# Designing a minibinder against a Halalkalicoccus DUF7344 protein

A phenylalanine on one of the target's helices marked the middle of this site, with nonpolar neighbors beside it and charged side chains around them. The target was a DUF7344 domain-containing protein from Halalkalicoccus, and the binder was a helical minibinder of 93 residues.

Target sequence: MSTAGPWTLSLDAIFELLCRRRRRYALYALYRNGEAGMTLGELAERIREREAPDHEGTTEAIETALEERHLPKLIEAHVIDYDDRTDTVRYCGQPSLEKWIEHAEFEEGTRPEE

Starting binder: SPPERAVRSLVRRARALIRELEDGGVENDEEVDSAEFSIRFFEHEIREEVRNPNDGRARRLIRELRALIRRLRRLLRRARRRIRRRRRRRRRR

Structure prediction before any mutation:
């Protein structure tokens, strides 16, 4: 039957979700966008823009990585929802993860490029 | 106890990362970023979640974790130097 307490992520689960930079960038974009969500292509483009100084990725390659590797982990953890009819990804809310998202984004936004 | 279990989990992760660094498993900027994030995650958890425990076993694990973090930062500096040297050699052509 249904499980109780899917909203409480273990420390290991939080670590696994956040240890990859691309997953962090995806979460930053989706968290800021709220319930409206965005298409997979829009998400990939936001990630590409954030990666651009260091990496040469195409939006298509990022979409593939999101679909194959990153979104499944986020969906399994109940952090995002994906509607394949509209190709829309949305942040679902996860209180225990949210302070980590904010903390990580602040640290990466203030990191000197030099 | 919950503090002991939390710190034990972090110690396991730190030891695994040390083995990865020692085996040369961090070879590009993306892997360096992941390792740096892991170290910052361990530091944050010591500061925010497990400070001042009365449990002697938890205190010993926290001391061990701090020592592992120092070793991780040394290993990561070595990995960064290795990556920079490879880039300089490729650009000289």
């Amino acid at each position: 039957m249904s499980t109780a307490g899917p909203w409480t992520l273990s420390l290991d689960a939080i670590f696994e979700l956040l240890c990859r930079r691309r997953r962090r960038y995806a979460l930053y974009a989706l968290y800021r966008n709220g319930e409206a969500g965005m298409t997979l292509g829009e998400l990939a483009e936001r990630i590409r823009e954030r990666e651009a100084p260091d990496h040469e990725g195409t939006t298509e390659a990022i979409e593939t990585a999101l679909e194959e590797r990153h979104l499944p982990k986020l969906i399994e953890a109940h952090v995002i929802d994906y509607d394949d009819r509209t190709d829309t990804v949305r942040y679902c809310g996860q209180p225990s993860l949210e302070k980590w998202i904010e903390h990580a984004e602040f640290e990466e936004g203030t990191r000197p490029e030099e | 106890s919950p503090p002991e279990r939390a710190v034990r989990s972090l110690v396991r992760r730190a030891r695994a990362l040390i083995r990865e660094l020692e085996d040369g498993g961090v070879e590009n900027d993306e892997e360096v970023d992941s390792a740096e994030f892991s170290i910052r995650f361990f530091e944050h958890e010591i500061r925010e979640e497990v400070r001042n425990p009365n449990d002697g076993r938890a205190r010993r694990l926290i001391r061990e974790l701090r020592a592992l973090i120092r070793r991780l930062r040394r290993l990561l500096r070595r990995a960064r130097r290795r990556i920079r040297r490879r880039r300089r050699r490729r650009r000289r052509r």

All structures here were modeled, so every effect on binding is a prediction rather than a measurement.

At the start, binder helix 2 laid F37 against target L18, C19 and R24, and F41 against target L11, I14, W100 and that central phenylalanine, F15. From helix 1, binder R13 formed salt bridges with target D12 and E16. Each variant made one change to the running best, initially the starting binder.

## S9→M

With S9→M, predicted affinity for the target improved greatly. On binder helix 1, serine had hydrogen-bonded to target D12. Methionine gave up that bond and rested against both L11 and D12, while binder F37 gained contact with target W100. Covering the leucine with a longer, nonpolar side chain was probably worth more than the hydrogen bond. This variant became the running best.

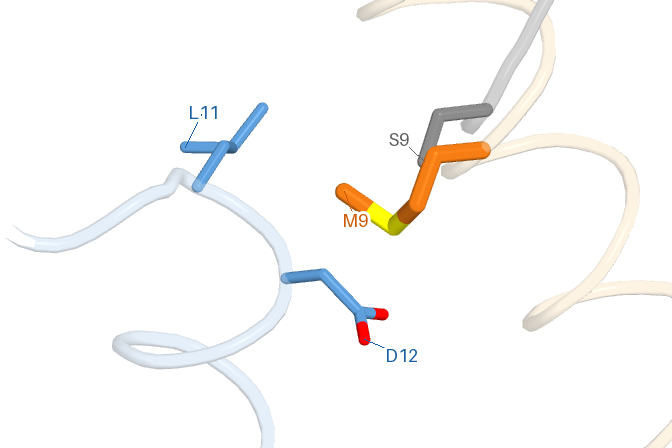
S9→M beside target L11 and D12, with the old side chain gray, the new one orange and target residues blue. Each close-up shows one of several predicted models, with close polar atoms joined by dashes; the text goes by what most predictions agree on, which may be fewer bonds.

## S38→M

Predicted binding after S38→M was far weaker. The serine on binder helix 2 had sat against target F15, and with methionine the binder could not be placed reliably. The extra bulk may have been hard to accommodate in this particular design, but there were no dependable contacts to confirm it. Serine stayed.

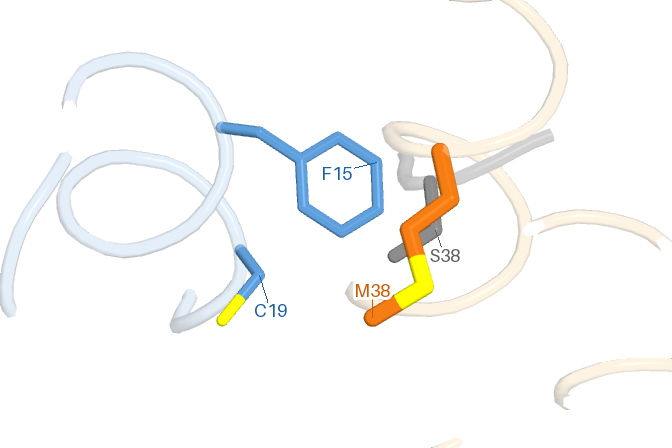
S38→M with target F15 and C19.

## E30→Q

E30→Q was computed to be highly unfavorable for binding. The glutamate on binder helix 2 had only grazed target R21, yet its neutral counterpart left the model without a trustworthy binding arrangement. So faint a contact hardly explains the loss, although longer-range attraction to the target's arginines may have mattered. The change was dropped.

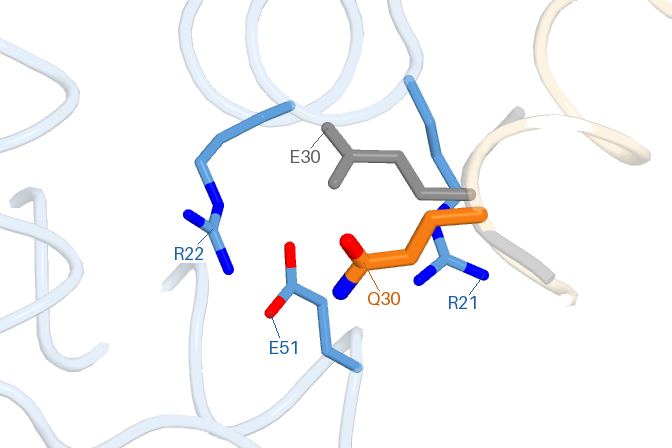
E30→Q, laid onto the earlier design's pose, with target R21, R22 and E51.

## H44→F

The H44→F variant was expected to bind more weakly than the running best. Histidine on binder helix 2 had leaned on target W100 and H103. Phenylalanine kept both and added target K99, but binder F37 lost its contact with W100. The larger ring may have shifted the neighboring packing in this design, and histidine was retained.

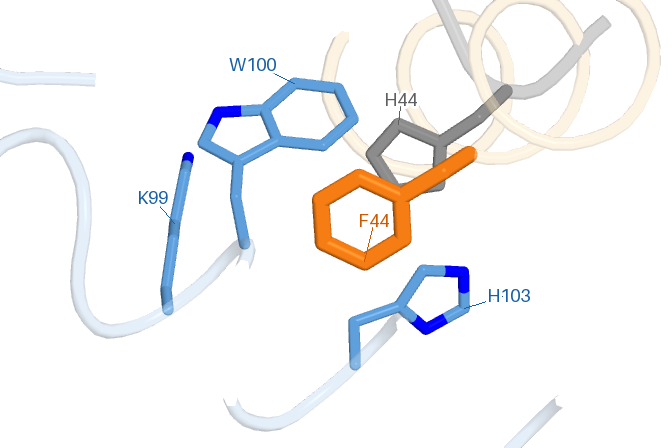
H44→F with target K99, W100 and H103.

## R80→K

With R80→K, modeled affinity improved. Neither residue held a lasting contact with the target from this position on binder helix 3, and both are positively charged. Elsewhere, binder S34 gained a hydrogen bond to target R20, so the benefit may have been indirect. K80 joined M9 in the running best.

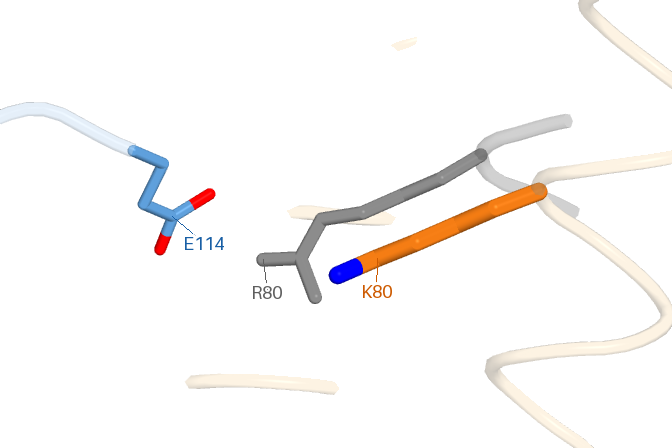
R80→K with target E114.

## S34→D

Binding after S34→D was predicted to be stronger. Serine on binder helix 2 had hydrogen-bonded to target R20 and the backbone of C19. Aspartate instead nestled against R20 and R21, hydrogen-bonded to the R21 backbone and formed a salt bridge with R24. A short, negative side chain plausibly suited this cluster of arginines.

The neighbors adjusted too. Binder D33 switched a salt bridge from target R24 to R21, and binder E30 settled against R21, though near the like charge of target E51. Binder E45 lost a hydrogen bond to target W100. D34 was carried forward with M9 and K80.

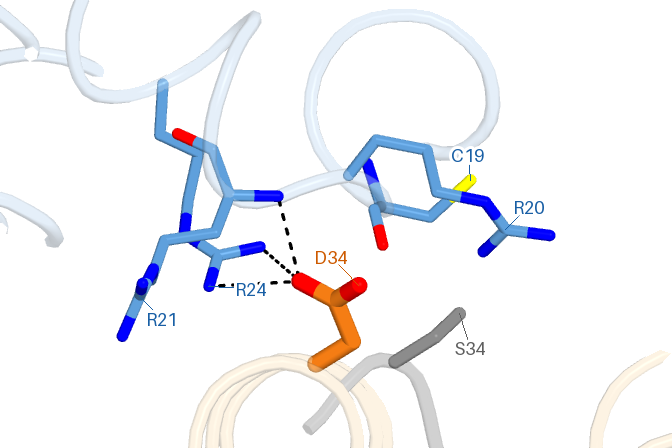
S34→D with target C19, R20, R21 and R24.

## K80→Q

K80→Q was neutral for predicted binding. Lysine on binder helix 3 had just brushed target E114, and glutamine made no persistent contact. A positive charge therefore seemed unnecessary at this position, but the running best kept lysine.

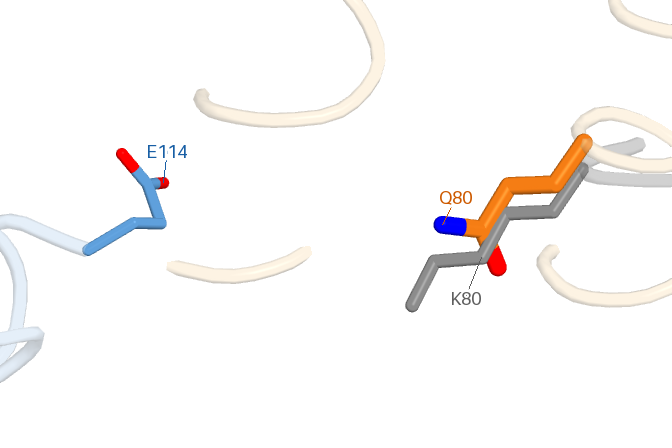
K80→Q with target E114.

## F42→I

The F42→I variant was expected to bind on par with the running best. Phenylalanine on binder helix 2 had pressed against target F15, which the smaller isoleucine scarcely reached. Binder D33 also lost its salt bridge to target R111. Other binder residues still covered F15, perhaps making this ring dispensable. The change was not adopted.

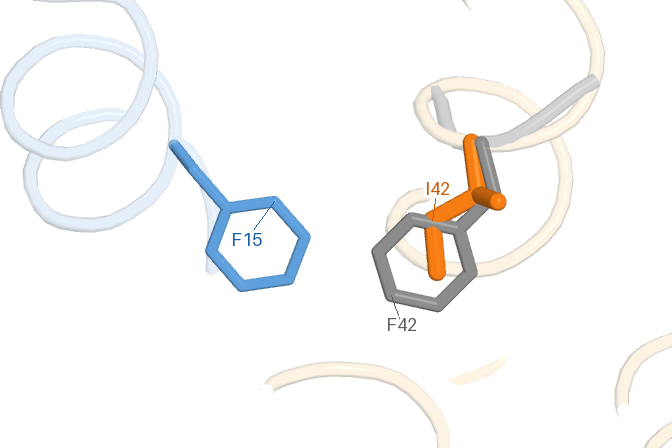
F42→I with target F15.

## R13→D

With R13→D, computed affinity worsened. Arginine on binder helix 1 had paired with target D12 and E16 while lying against F15. Aspartate still touched F15, but lost both salt bridges and put a negative charge near D12. Binder M9 also lost contact with target L11. Trading attraction for repulsion was the likely cost, and arginine stayed.

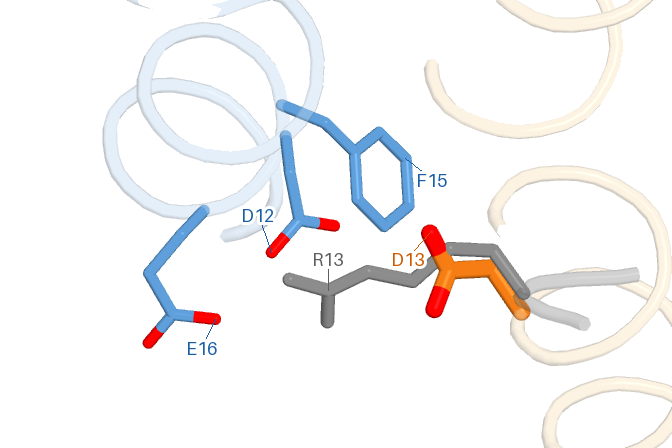
R13→D with target D12, F15 and E16.

## S38→M alongside D34 and K80

Modeled binding after S38→M was about the same as for the running best. Where serine had touched target F15, methionine reached both F15 and C19. The same change had been very costly before the binder carried D34 and K80, so tolerance for bulk here apparently depended on the rest of the design. Serine was kept.

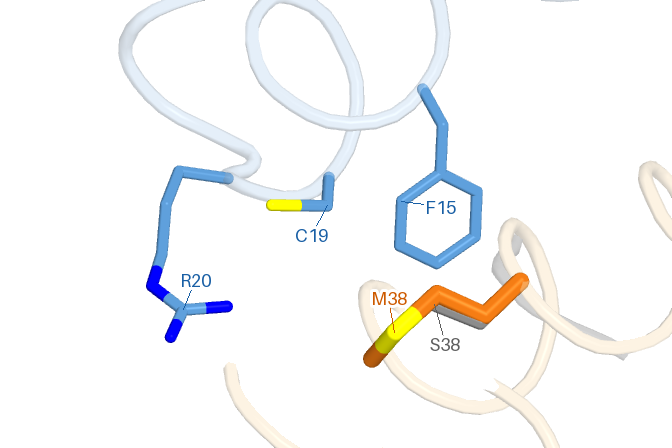
S38→M with target F15, C19 and R20.

## F37→W

F37→W was predicted to be neutral for binding. Phenylalanine on binder helix 2 had contacted target L18, C19, R24 and A104. Tryptophan kept the first three and exchanged A104 for F15, while binder F41 lost target I14. The larger ring seemed to redistribute the packing without improving it, and F37 remained.

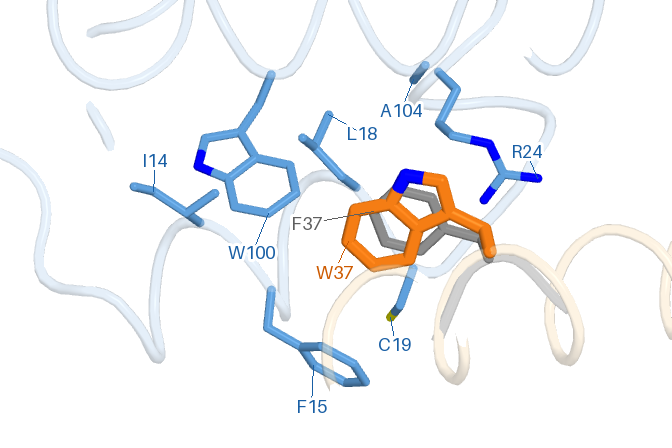
F37→W with target I14, F15, L18, C19, R24, W100 and A104.

## D33→F

The D33→F variant was expected to bind far more weakly than the running best. Aspartate on binder helix 2 had formed salt bridges with target R21 and R111, despite lying near target E108. With phenylalanine, no convincing complex emerged. Lost charge, added bulk or both could have been responsible, and the change was discarded.

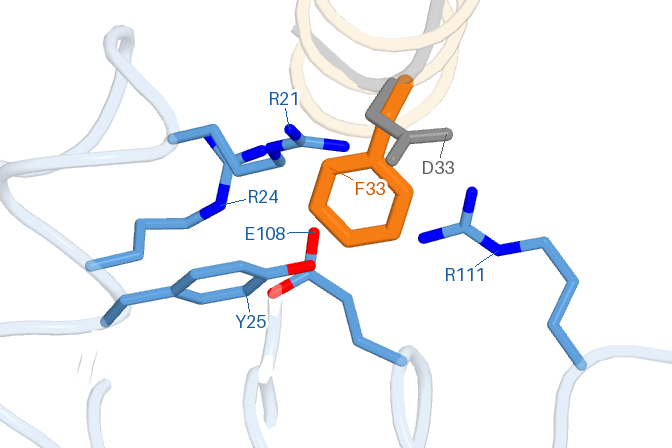
D33→F, laid onto the earlier design's pose, with target R21, R24, Y25, E108 and R111.

## D29→R

With D29→R, predicted affinity was essentially maintained. Aspartate on binder helix 2 had made only glancing contact with target R21. Arginine reached target D54 but also approached the positive charge of target R111. These effects may have offset each other, and the running best kept D29.

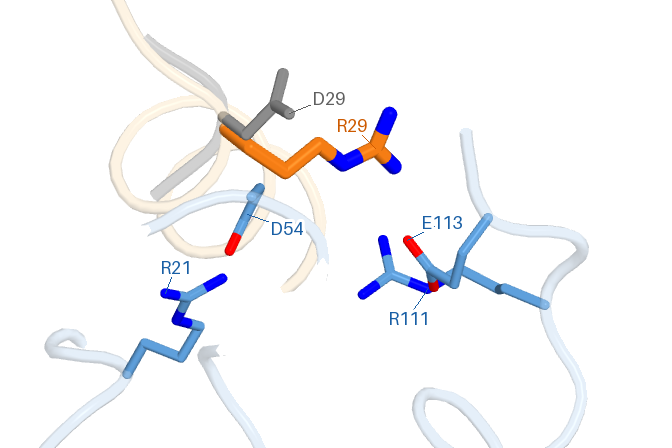
D29→R with target R21, D54, R111 and E113.

## H44→F alongside D34 and K80

Computed binding after H44→F was about the same. In this background, histidine and phenylalanine each rested on target W100 alone. Binder F37 no longer had a W100 contact to lose, which might explain why the earlier penalty did not recur. Histidine stayed.

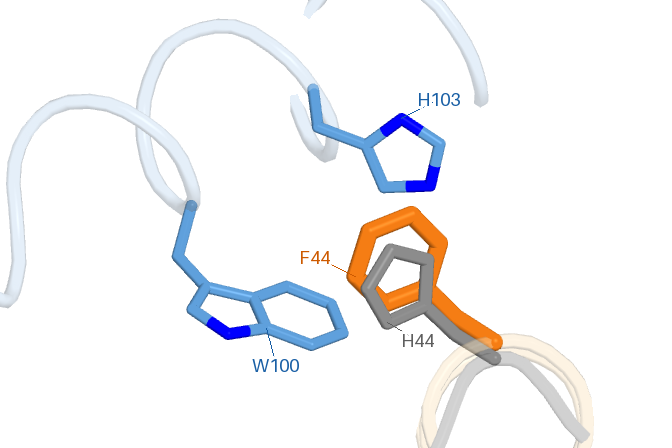
H44→F with target W100 and H103.

## R84→E

R84→E was neutral for modeled binding. Arginine on binder helix 3 had skimmed target E114, whereas glutamate found no stable partner. Binder D33 lost its salt bridge to target R111. Tolerance of a charge reversal suggested that position 84 contributed little, and the change was not kept.

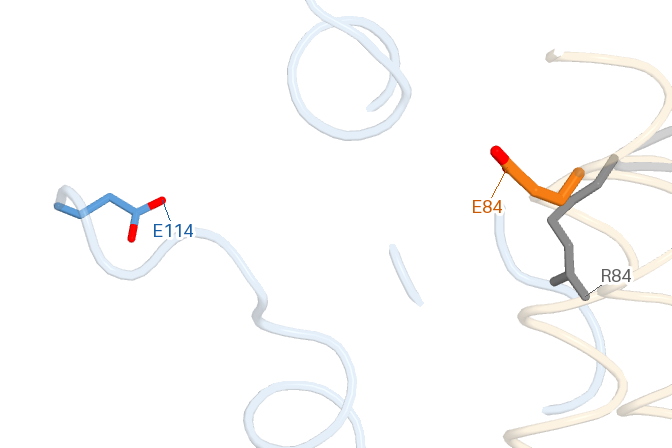
R84→E with target E114.

## A6→T

The A6→T variant was expected to bind about as well as the running best. On binder helix 1, both alanine and threonine only just reached target L11. Binder L10 lost contact with L11, and binder F41 with target I14, at no evident cost. Alanine remained.

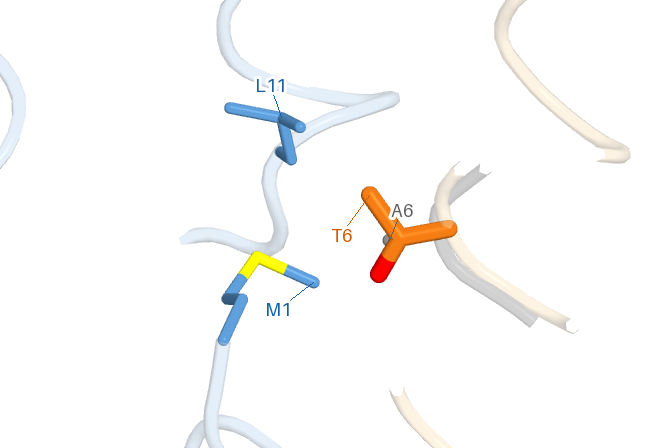
A6→T with target M1 and L11.

## The resulting design

The best design overall combined S9→M, S34→D and R80→K. It was predicted to bind far better than the starting binder, and its interface was modeled with confidence.

Final binder: SPPERAVRMLVRRARALIRELEDGGVENDEEVDDAEFSIRFFEHEIREEVRNPNDGRARRLIRELRALIRRLRRLLRRAKRRIRRRRRRRRRR

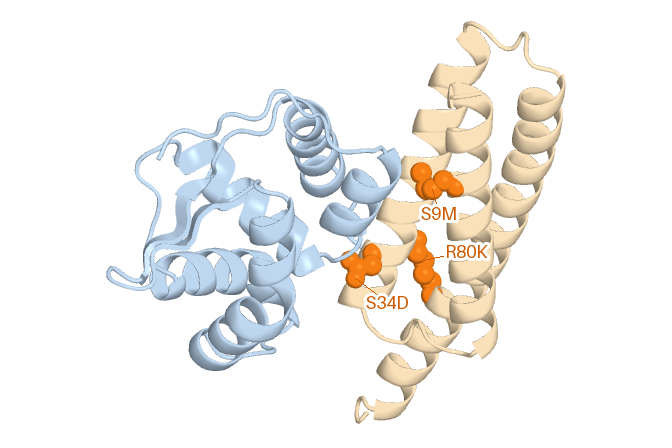
The whole final complex, with the target pale blue, the binder pale orange and the changed side chains M9, D34 and K80 as orange spheres.

## What this target wants from a binder

The predictions favored a nonpolar center flanked by complementary charges. Aromatic side chains at binder positions 37 and 41 covered the target surface around I14, F15, L18, C19 and W100, although position 41 was never varied. Methionine at binder position 9 extended that cover over target L11 and gave the largest predicted gain. Larger side chains at binder positions 37, 38 and 44 brought no advantage, and at 38 and 44 they were harmful in one background.

Around the center, the predictions favored acidic residues at binder positions 30, 33 and 34, facing target R20, R21, R24 and R111. They also favored arginine at binder position 13, facing target D12 and E16. Binder R40 made a similar, untested pairing with target E107. The changes to avoid were neutralizing binder E30, replacing D33 with a bulky nonpolar ring and reversing the charge of R13.

Binder positions 6, 29, 42 and 84 tolerated the changes tried. At position 80, the predictions preferred lysine to arginine, with glutamine about as good as lysine, though no direct contact explained why.